Biochemist: Here are the two sequences.
Target, an mRNA interferase: MSSKIFSKEGKTQSIPREGDIWLVKFEKLKEFSKPYRPCLVVSNDFQNEFDDKIVVVPTTTDDIEDIQPFEVFIENTPETGLDFPSKLLCNYPHTIYKKLRLADKQCLGIVSPEIMKKVKKALKIVLNLEN
Starting antibody Fv, heavy chain (HC) then light chain (LC): VH: QVQLQQSGAELVKPGASVKLSCKASGYTFTPRRMYWVKQRPGQGLEWIGEILPVDGETNFNEKFKSKATLTVDKSSSTAYMQLSSLTSEDSAVYYCTRGAGFDYWGQGTLVTVSA VL: DIQMTQSPASLSVSVGETVTITCRASENVKLFFAWYQQKQGKSPQLLVYAASKLADGVPSRFSGSGSGTQYSLKINSLQSEDFGSYYCQHYYKDTATFGGGTKLEIK

Co-folded model of the target and the binder:
Amino acid sequence: MSSKIFSKEGKTQSIPREGDIWLVKFEKLKEFSKPYRPCLVVSNDFQNEFDDKIVVVPTTTDDIEDIQPFEVFIENTPETGLDFPSKLLCNYPHTIYKKLRLADKQCLGIVSPEIMKKVKKALKIVLNLEN
Amino acid sequence: QVQLQQSGAELVKPGASVKLSCKASGYTFTPRRMYWVKQRPGQGLEWIGEILPVDGETNFNEKFKSKATLTVDKSSSTAYMQLSSLTSEDSAVYYCTRGAGFDYWGQGTLVTVSA
Amino acid sequence: DIQMTQSPASLSVSVGETVTITCRASENVKLFFAWYQQKQGKSPQLLVYAASKLADGVPSRFSGSGSGTQYSLKINSLQSEDFGSYYCQHYYKDTATFGGGTKLEIK
């Protein structure tokens, strides 16, 4: 099973949960122009707790008026913790290492169950899944 | 409870520098951008710049790039703004503010530049 | 830079009236738009974010509207506590600019 999430300084990083928004550090010279980006955790909570890796969906502030079936609009609210109106790019899921890529000890916020329902619908489209 | 506590008023001479502080509490500091705003007496609000505490990334209003320096101390959840080469035009109240559409504001720090 | 033109600069009105304050942006700022109230001697307070969403605790007599380059703040049935200054703001493309402000005086 995966290792526990612990800080070297003795402070424990919170376990990411499905529906959390976390600030995520991406590598330089990747397809992202900015090194940090808020992302939604879409992997299940068994994986989120027990694996070293989780699956996230990034946000963007680009073209937020133009929402494709594989995208979900998300508001900047106290609950989401986003600074800007954004959309979730469900067509770009990423597997990331928790200890390397989660930028802080806690998430920025959480999305509503209604948003998660839209995200799951978008992921079904992206991954060509049937109900 | 989110709170931004700013340092006290400053009386300084022209040509000097001043460093203002903004201590954050009640939320997770490092992943949230901190913004700085200037307001001269009887005048409107001017955005100075912003900083992302996790890595110190900054973005400035062009007008303030040579005037202001933004830093953070992550261990104390404190943002700093240093203003250099002060003139009477720098006499103002300076605010720190956070969040989506600037939802929380510090109480402001009055800086008075006087010979 | 995106210019913000706010009007009127001042307005003298009576309790119970309806007022509208407008802002024009020099380019499309989409949903990256906010309104603030500032009482004398106090910090600004967020009223509206994302062009039309009321911040927590803001009375429903306030409403924001607009898109693109034209935005408005409307105050229905003005109350005595609504006296103060109002500012529009865009926060589009990693920049921010405030409008020049509107001083709302109670007659």
């Amino acid at each position: 099973m995966s290792s526990k999430i612990f800080s070297k300084e003795g402070k424990t990083q919170s376990i990411p949960r499905e529906g959390d928004i976390w600030l995520v550090k991406f590598e330089k010279l990747k397809e992202f122009s900015k090194p940090y980006r808020p992302c939604l955790v879409v992997s299940n909570d068994f994986q989120n707790e027990f694996d070293d890796k989780i699956v996230v969906v990034p946000t963007t502030t680009d073209d937020i008026e133009d929402i494709q079936p594989f995208e979900v609009f998300i508001e900047n609210t106290p609950e989401t913790g986003l600074d800007f109106p954004s959309k979730l790019l469900c067509n770009y899921p990423h597997t990331i290492y928790k200890k390397l890529r989660l930028a802080d000890k806690q998430c920025l916020g959480i999305v509503s169950p209604e948003i998660m329902k839209k995200v799951k619908k978008a992921l079904k489209i992206v991954l060509n899944l049937e109900n | 409870q989110v709170q931004l506590q700013q340092s006290g008023a400053e009386l300084v001479k022209p040509g000097a520098s001043v460093k203002l502080s903004c201590k954050a509490s009640g939320y997770t500091f490092t992943p949230r951008r901190m913004y700085w705003v200037k307001q001269r007496p009887g005048q409107g609000l001017e955005w100075i710049g912003e900083i992302l505490p996790v890595d110190g990334e900054t973005n400035f209003n062009e007008k303030f790039k040579s005037k202001a320096t933004l830093t953070v101390d992550k261990s104390s959840s404190t943002a700093y703004m240093q203003l250099s080469s002060l003139t009477s035009e720098d006499s103002a109240v300076y605010y720190c503010t956070r969040g989506a559409g600037f939802d929380y504001w510090g109480q402001g720090t009055l800086v008075t530049v006087s010979a | 830079d995106i210019q913000m033109t706010q009007s009127p600069a001042s307005l003298s009105v009576s309790v119970g009236e309806t007022v509208t304050i407008t802002c024009r942006a020099s380019e499309n700022v989409k949903l990256f738009f906010a309104w603030y109230q500032q009482k004398q001697g106090k910090s600004p307070q967020l009223l509206v974010y994302a062009a039309s969403k009321l911040a927590d605790g803001v009375p429903s007599r306030f409403s924001g509207s607009g898109s693109g380059t034209q935005y408005s703040l409307k105050i229905n049935s003005l109350q005595s506590e609504d006296f103060g200054s109002y500012y529009c703001q865009h926060y589009y493309k990693d920049t921010a600019t405030f409008g020049g402000g509107t001083k709302l005086e109670i007659k």
Residues are numbered sequentially along each chain. What does the binding site look like?

Structural biologist: It is a mixed surface on the target. L23, Y36, F73 and L108 lie in strands and offer nonpolar packing, while the surrounding loops carry K34, E65, E75, D83 and D104, along with F84 and P85. In the starting model, HC T28, T30, P31 and R32 sit near target D104, Q106 and L108, and HC L52, V54 and D55 cover Y36. On the other chain, LC F32 packs against T61, I64 and P85, LC K53 pairs with E75, and LC D94 pairs with K34. These structures are computed models, and each outcome below is a calculated shift in binding, not an experimental result.

Biochemist: The first step makes two changes, HC R33->H in CDR-H1 and LC K53->R in CDR-L2. R33 touches target D83 only lightly, while K53 has a salt bridge with E75. What happens?

Structural biologist: The pair is disfavored by the calculation, so the parent sequence stays. Arginine keeps the positive charge that suits E75, so charge alone doesn't account for the result. The model finds no reliable placement for the variant, and the two effects can't be separated.

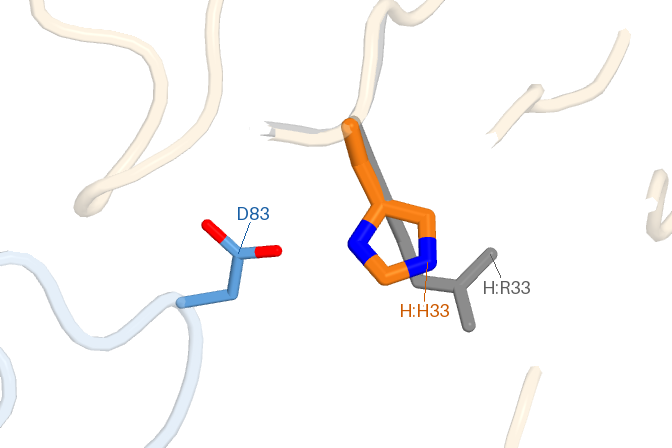
HC R33->H near target D83, with the old side chain in gray, the new one in orange and the target in blue. Each close-up shows one of several predicted models, with close polar atoms joined by dashes; the text goes by what most predictions agree on, which may be fewer bonds.

Biochemist: Next, two changes in CDR-L3: LC Y91->R and LC D94->E. Y91 packs against target F84 and P85, and D94 pairs with K34.

Structural biologist: Predicted affinity decreases, and neither change is kept. Glutamate could still pair with K34, whereas arginine replaces an aromatic ring beside F84 and P85 with a charged chain. That swap may be the costlier one, but the variant's contacts are unresolved.

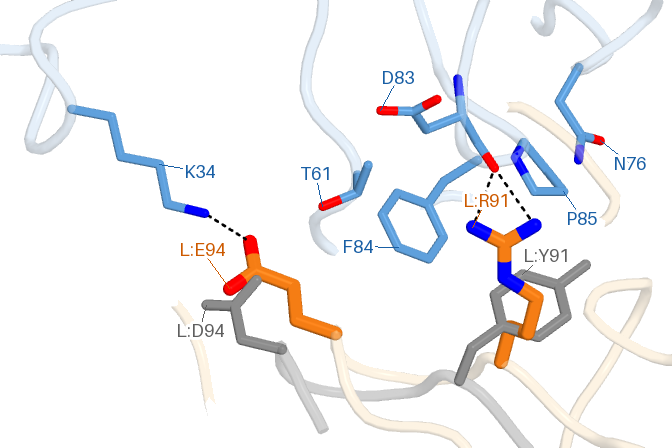
LC Y91->R and D94->E, with target K34, T61, N76, D83, F84 and P85.

Biochemist: Now a single change in CDR-L1, LC F32->N. The phenylalanine rests on target T61, I64 and P85.

Structural biologist: The predicted effect is negative, and the parent sequence is unchanged. Here the effect belongs to one residue. Asparagine is smaller and polar, so it probably gives up nonpolar packing against I64 and P85.

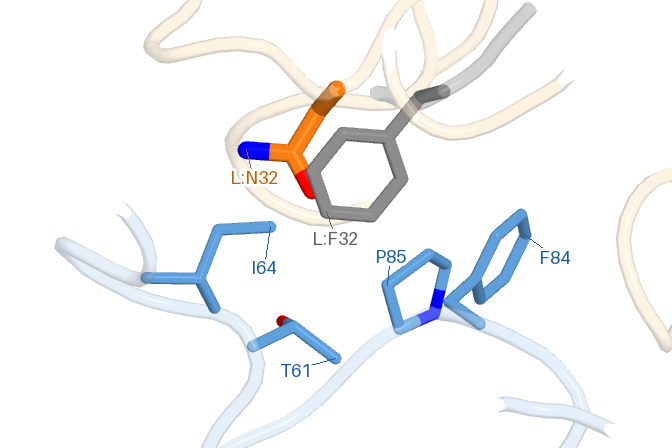
LC F32->N, with target T61, I64, F84 and P85.

Biochemist: The next step combines HC L52->F in CDR-H2 with LC K30->Y in CDR-L1. L52 packs on target Y36, and K30 makes only slight contact with E65.

Structural biologist: This pair is predicted to diminish binding and is dropped. Phenylalanine might be expected to suit Y36, and tyrosine gives up a positive charge near acidic E65. With no dependable pose for the variant, the contacts don't show which change matters.

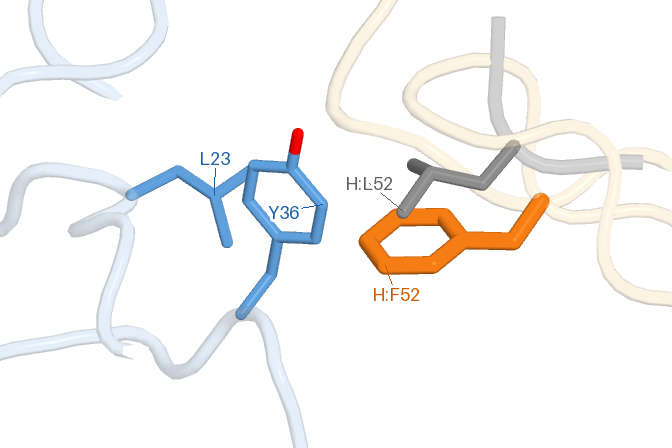
HC L52->F, with target L23 and Y36.

Biochemist: Then HC R32->L in CDR-H1 and HC G99->K in CDR-H3. R32 packs on target L108, and G99 lies loosely against D83.

Structural biologist: Predicted affinity decreases by a large margin, and the parent sequence remains. The contacts don't explain it: leucine could pack on L108, and lysine would bring a favorable charge toward D83. The model gives no trustworthy arrangement for either.

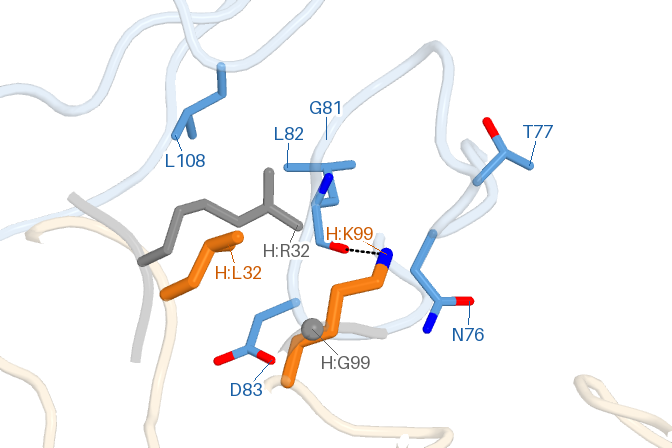
HC R32->L and G99->K, with target N76, T77, G81, L82, D83 and L108.

Biochemist: The following step joins HC P31->G in CDR-H1 with LC K30->S in CDR-L1. P31 packs on target L23, D104 and L108.

Structural biologist: It is favored by the calculation, and both changes enter the parent sequence. G31 keeps only light contact with the target, but neighboring HC T28 now packs on D104 and L108 and hydrogen-bonds to the backbone of C107. LC S30 gains a hydrogen bond to E65, while HC L52 loses its packing on Y36. Perhaps the smaller glycine lets T28 settle closer, though the two changes share the credit.

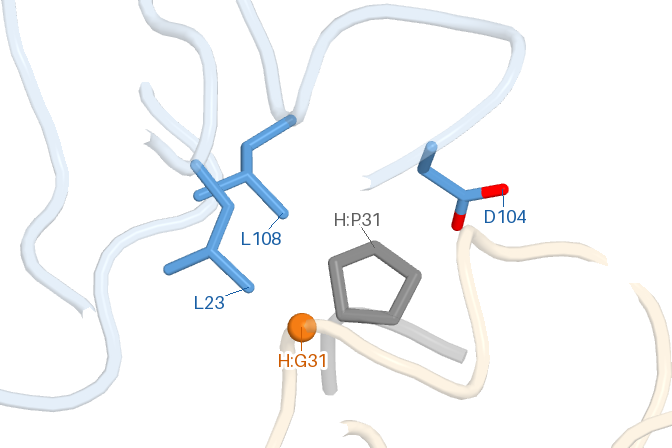
HC P31->G, with target L23, D104 and L108.

Biochemist: From that new parent, HC R33->M and LC L31->H, both in first CDRs. R33 now has a salt bridge with target D83 and packs on F84, though it sits near the like-charged K34. L31 packs on I64, F73 and P85.

Structural biologist: The predicted effect is strongly negative, and neither is adopted. Methionine has no charge to pair with D83, and histidine puts a polar ring where a nonpolar side chain had packed. Either loss could contribute, but the variant's own contacts are uncertain.

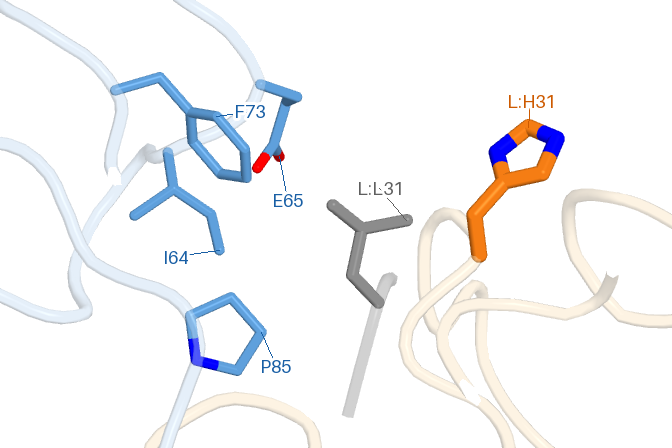
LC L31->H, with target I64, E65, F73 and P85.

Biochemist: Next are HC V54->I in CDR-H2 and, once more, LC D94->E. V54 packs on target L23 and Y36.

Structural biologist: Predicted to diminish binding, so the parent sequence holds. I54 keeps both of V54's contacts, and E94 keeps its salt bridge with K34 and adds packing on F84. Elsewhere, LC L31 loses I64 and LC D56 comes close to the like-charged E79, which may be part of the cost.

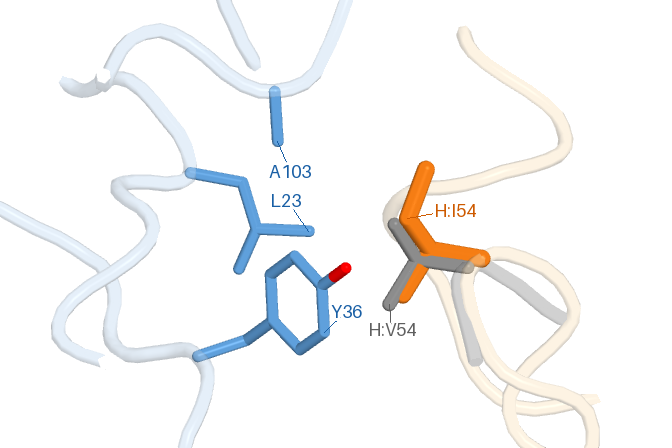
HC V54->I, with target L23, Y36 and A103.

Biochemist: What about HC V54->P together with LC Y91->W? Y91 is packing on target F84.

Structural biologist: The calculation disfavors this pair heavily, and it is set aside. Both replacements are nonpolar enough to pack in principle, so the known contacts offer no clear reason. No firm pose emerges for the variant.

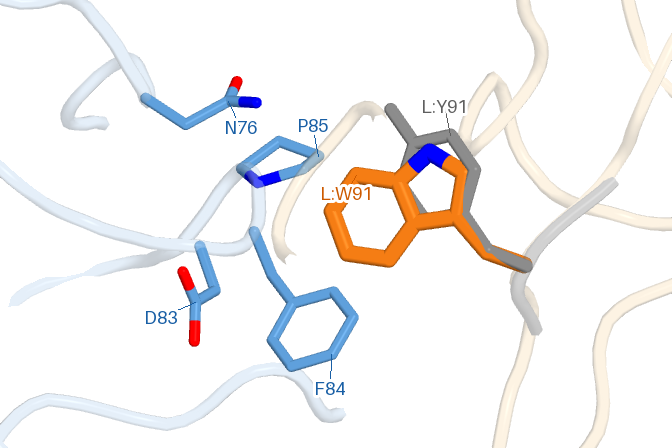
LC Y91->W laid onto the earlier design's pose, with target N76, D83, F84 and P85.

Biochemist: A larger step now: HC R32->H and R33->H in CDR-H1, E57->D in CDR-H2 and G99->I in CDR-H3. Both arginines have salt bridges with target D83, and E57 has no steady partner.

Structural biologist: Predicted affinity increases, and all four changes carry forward. H32 and H33 each hydrogen-bond to D83, with H32 also packing on L108 and H33 on F84. D57 forms a salt bridge with K34, and I99 packs on D83 and F84. Removing R33's positive charge from beside K34 may help, but the step can't rank its four parts.

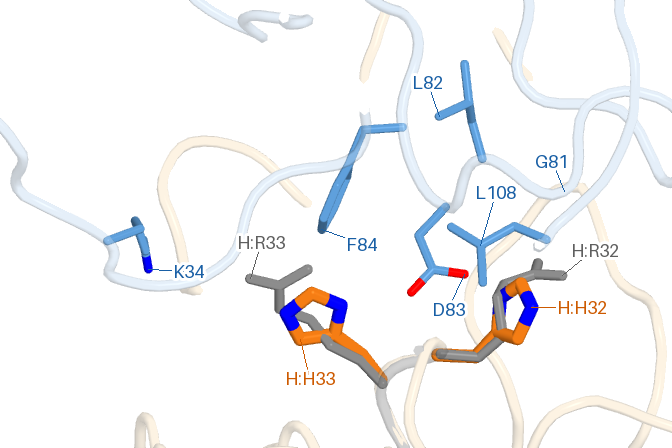
HC R32->H and R33->H, with target K34, G81, L82, D83, F84 and L108.

Biochemist: Then HC D55->N in CDR-H2 and HC R98->K in CDR-H3. D55 packs on target Y36, and R98 just grazes D83.

Structural biologist: This one is disfavored, leaving the parent sequence as it was. N55 still packs on Y36, and K98 grazes D83 much as R98 did. The one listed loss is HC F102's packing on L82, which may account for some of the drop.

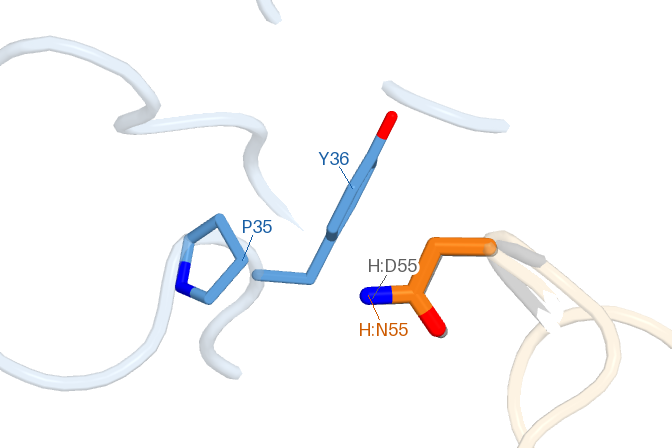
HC D55->N, with target P35 and Y36.

Biochemist: HC L52->F returns, this time alone. In the current parent, L52 has no steady contact with the target.

Structural biologist: Now the predicted effect is positive, and F52 joins the parent sequence. It packs on target L23, plausibly because the larger aromatic side chain reaches a surface leucine didn't. H32 loses its packing on L108, yet the balance is still favorable.

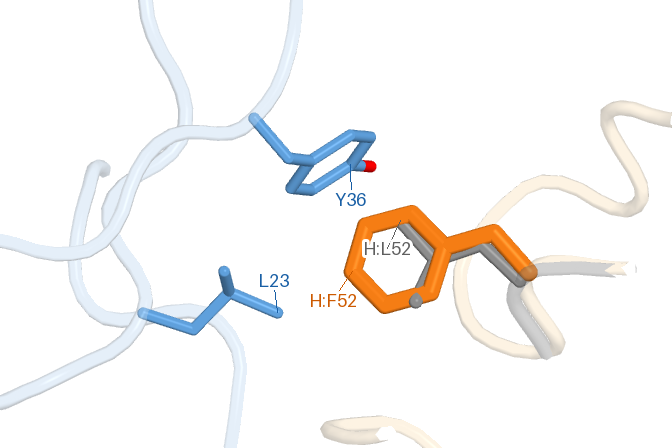
HC L52->F, with target L23 and Y36.

Biochemist: Next, HC T28->I in CDR-H1 and LC Y91->R in CDR-L3. T28 packs on target D104 and hydrogen-bonds to Q106, while Y91 packs on F84.

Structural biologist: The pair is predicted to boost binding, and both changes are kept. I28 gives up the hydrogen bond but packs on D104, Q106 and L108, as might be expected of a larger nonpolar side chain. R91 still packs on F84, although LC F32 loses its contact there. Which change helps more is unresolved.

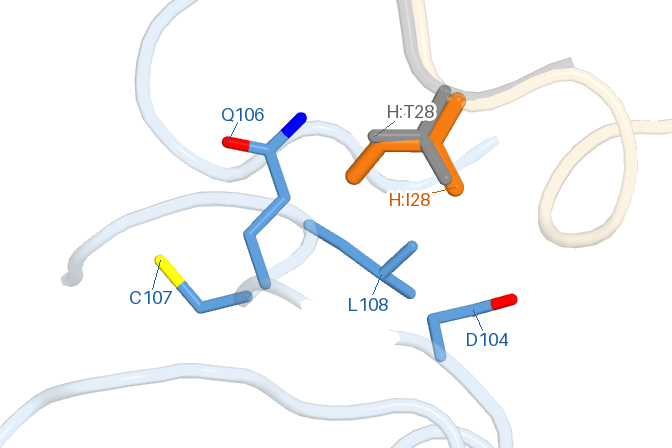
HC T28->I, with target D104, Q106, C107 and L108.

Biochemist: And HC H32->L with LC S30->K? H32 hydrogen-bonds to target D83 and to the backbone of G81, and S30 hydrogen-bonds to E65.

Structural biologist: Predicted affinity falls sharply, so the parent sequence stands. Leucine's side chain can't form those hydrogen bonds, a likely part of the loss. Lysine would suit E65 by charge, so its share is unclear, and the variant's pose is not dependable.

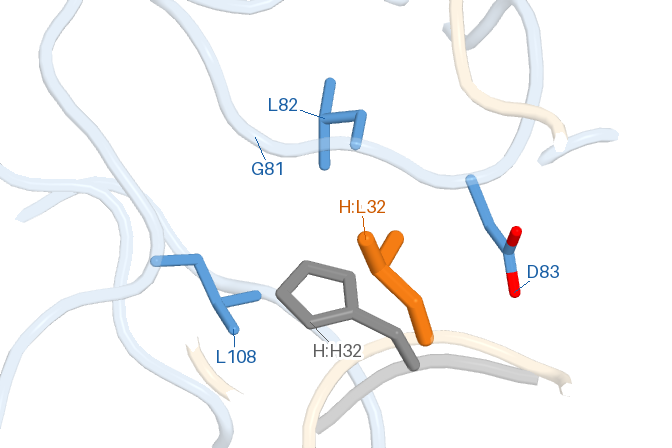
HC H32->L, with target G81, L82, D83 and L108.

Biochemist: So which sequence comes out best, and what does this target want from a binder?

Structural biologist: The best is the parent sequence after HC T28->I and LC Y91->R, with a large predicted gain over the start.
Final design, HC then LC: VH: QVQLQQSGAELVKPGASVKLSCKASGYIFTGHHMYWVKQRPGQGLEWIGEIFPVDGDTNFNEKFKSKATLTVDKSSSTAYMQLSSLTSEDSAVYYCTRIAGFDYWGQGTLVTVSA VL: DIQMTQSPASLSVSVGETVTITCRASENVSLFFAWYQQKQGKSPQLLVYAASKLADGVPSRFSGSGSGTQYSLKINSLQSEDFGSYYCQHRYKDTATFGGGTKLEIK

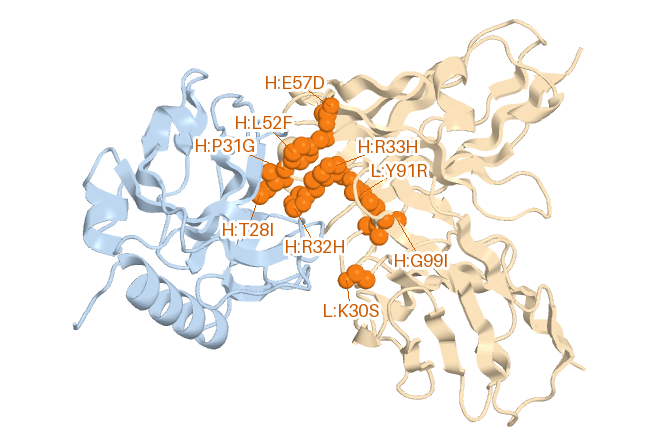
The whole final complex, with the target in pale blue, the binder in pale orange and the side chains that differ from the start as orange spheres.

Biochemist: And the lessons, position by position?

Structural biologist: The predictions favor nonpolar side chains where the target is nonpolar. HC F52 packs on L23, and V54 packs on L23 and Y36. LC L31 and F32 cover I64 and P85, and the loss with F32->N, tested alone, is the clearest warning against a small polar residue there. HC I28 looks useful near L108, though it arrived with LC R91.

Around D83, the predictions favor histidine at HC 32 and 33. Leucine at 32 fares badly twice and methionine at 33 once, always alongside another change. At the charged edges, HC D57 and LC D94 pair with K34, LC K53 pairs with E75, and LC S30 hydrogen-bonds to E65. Glutamate at LC 94 loses out twice despite its matching charge, again never alone.

Context matters too. HC R33->H, HC L52->F and LC Y91->R each appear in a disfavored step and later in a favored one, with different companions and a different parent. One poor combination is thin evidence against a residue.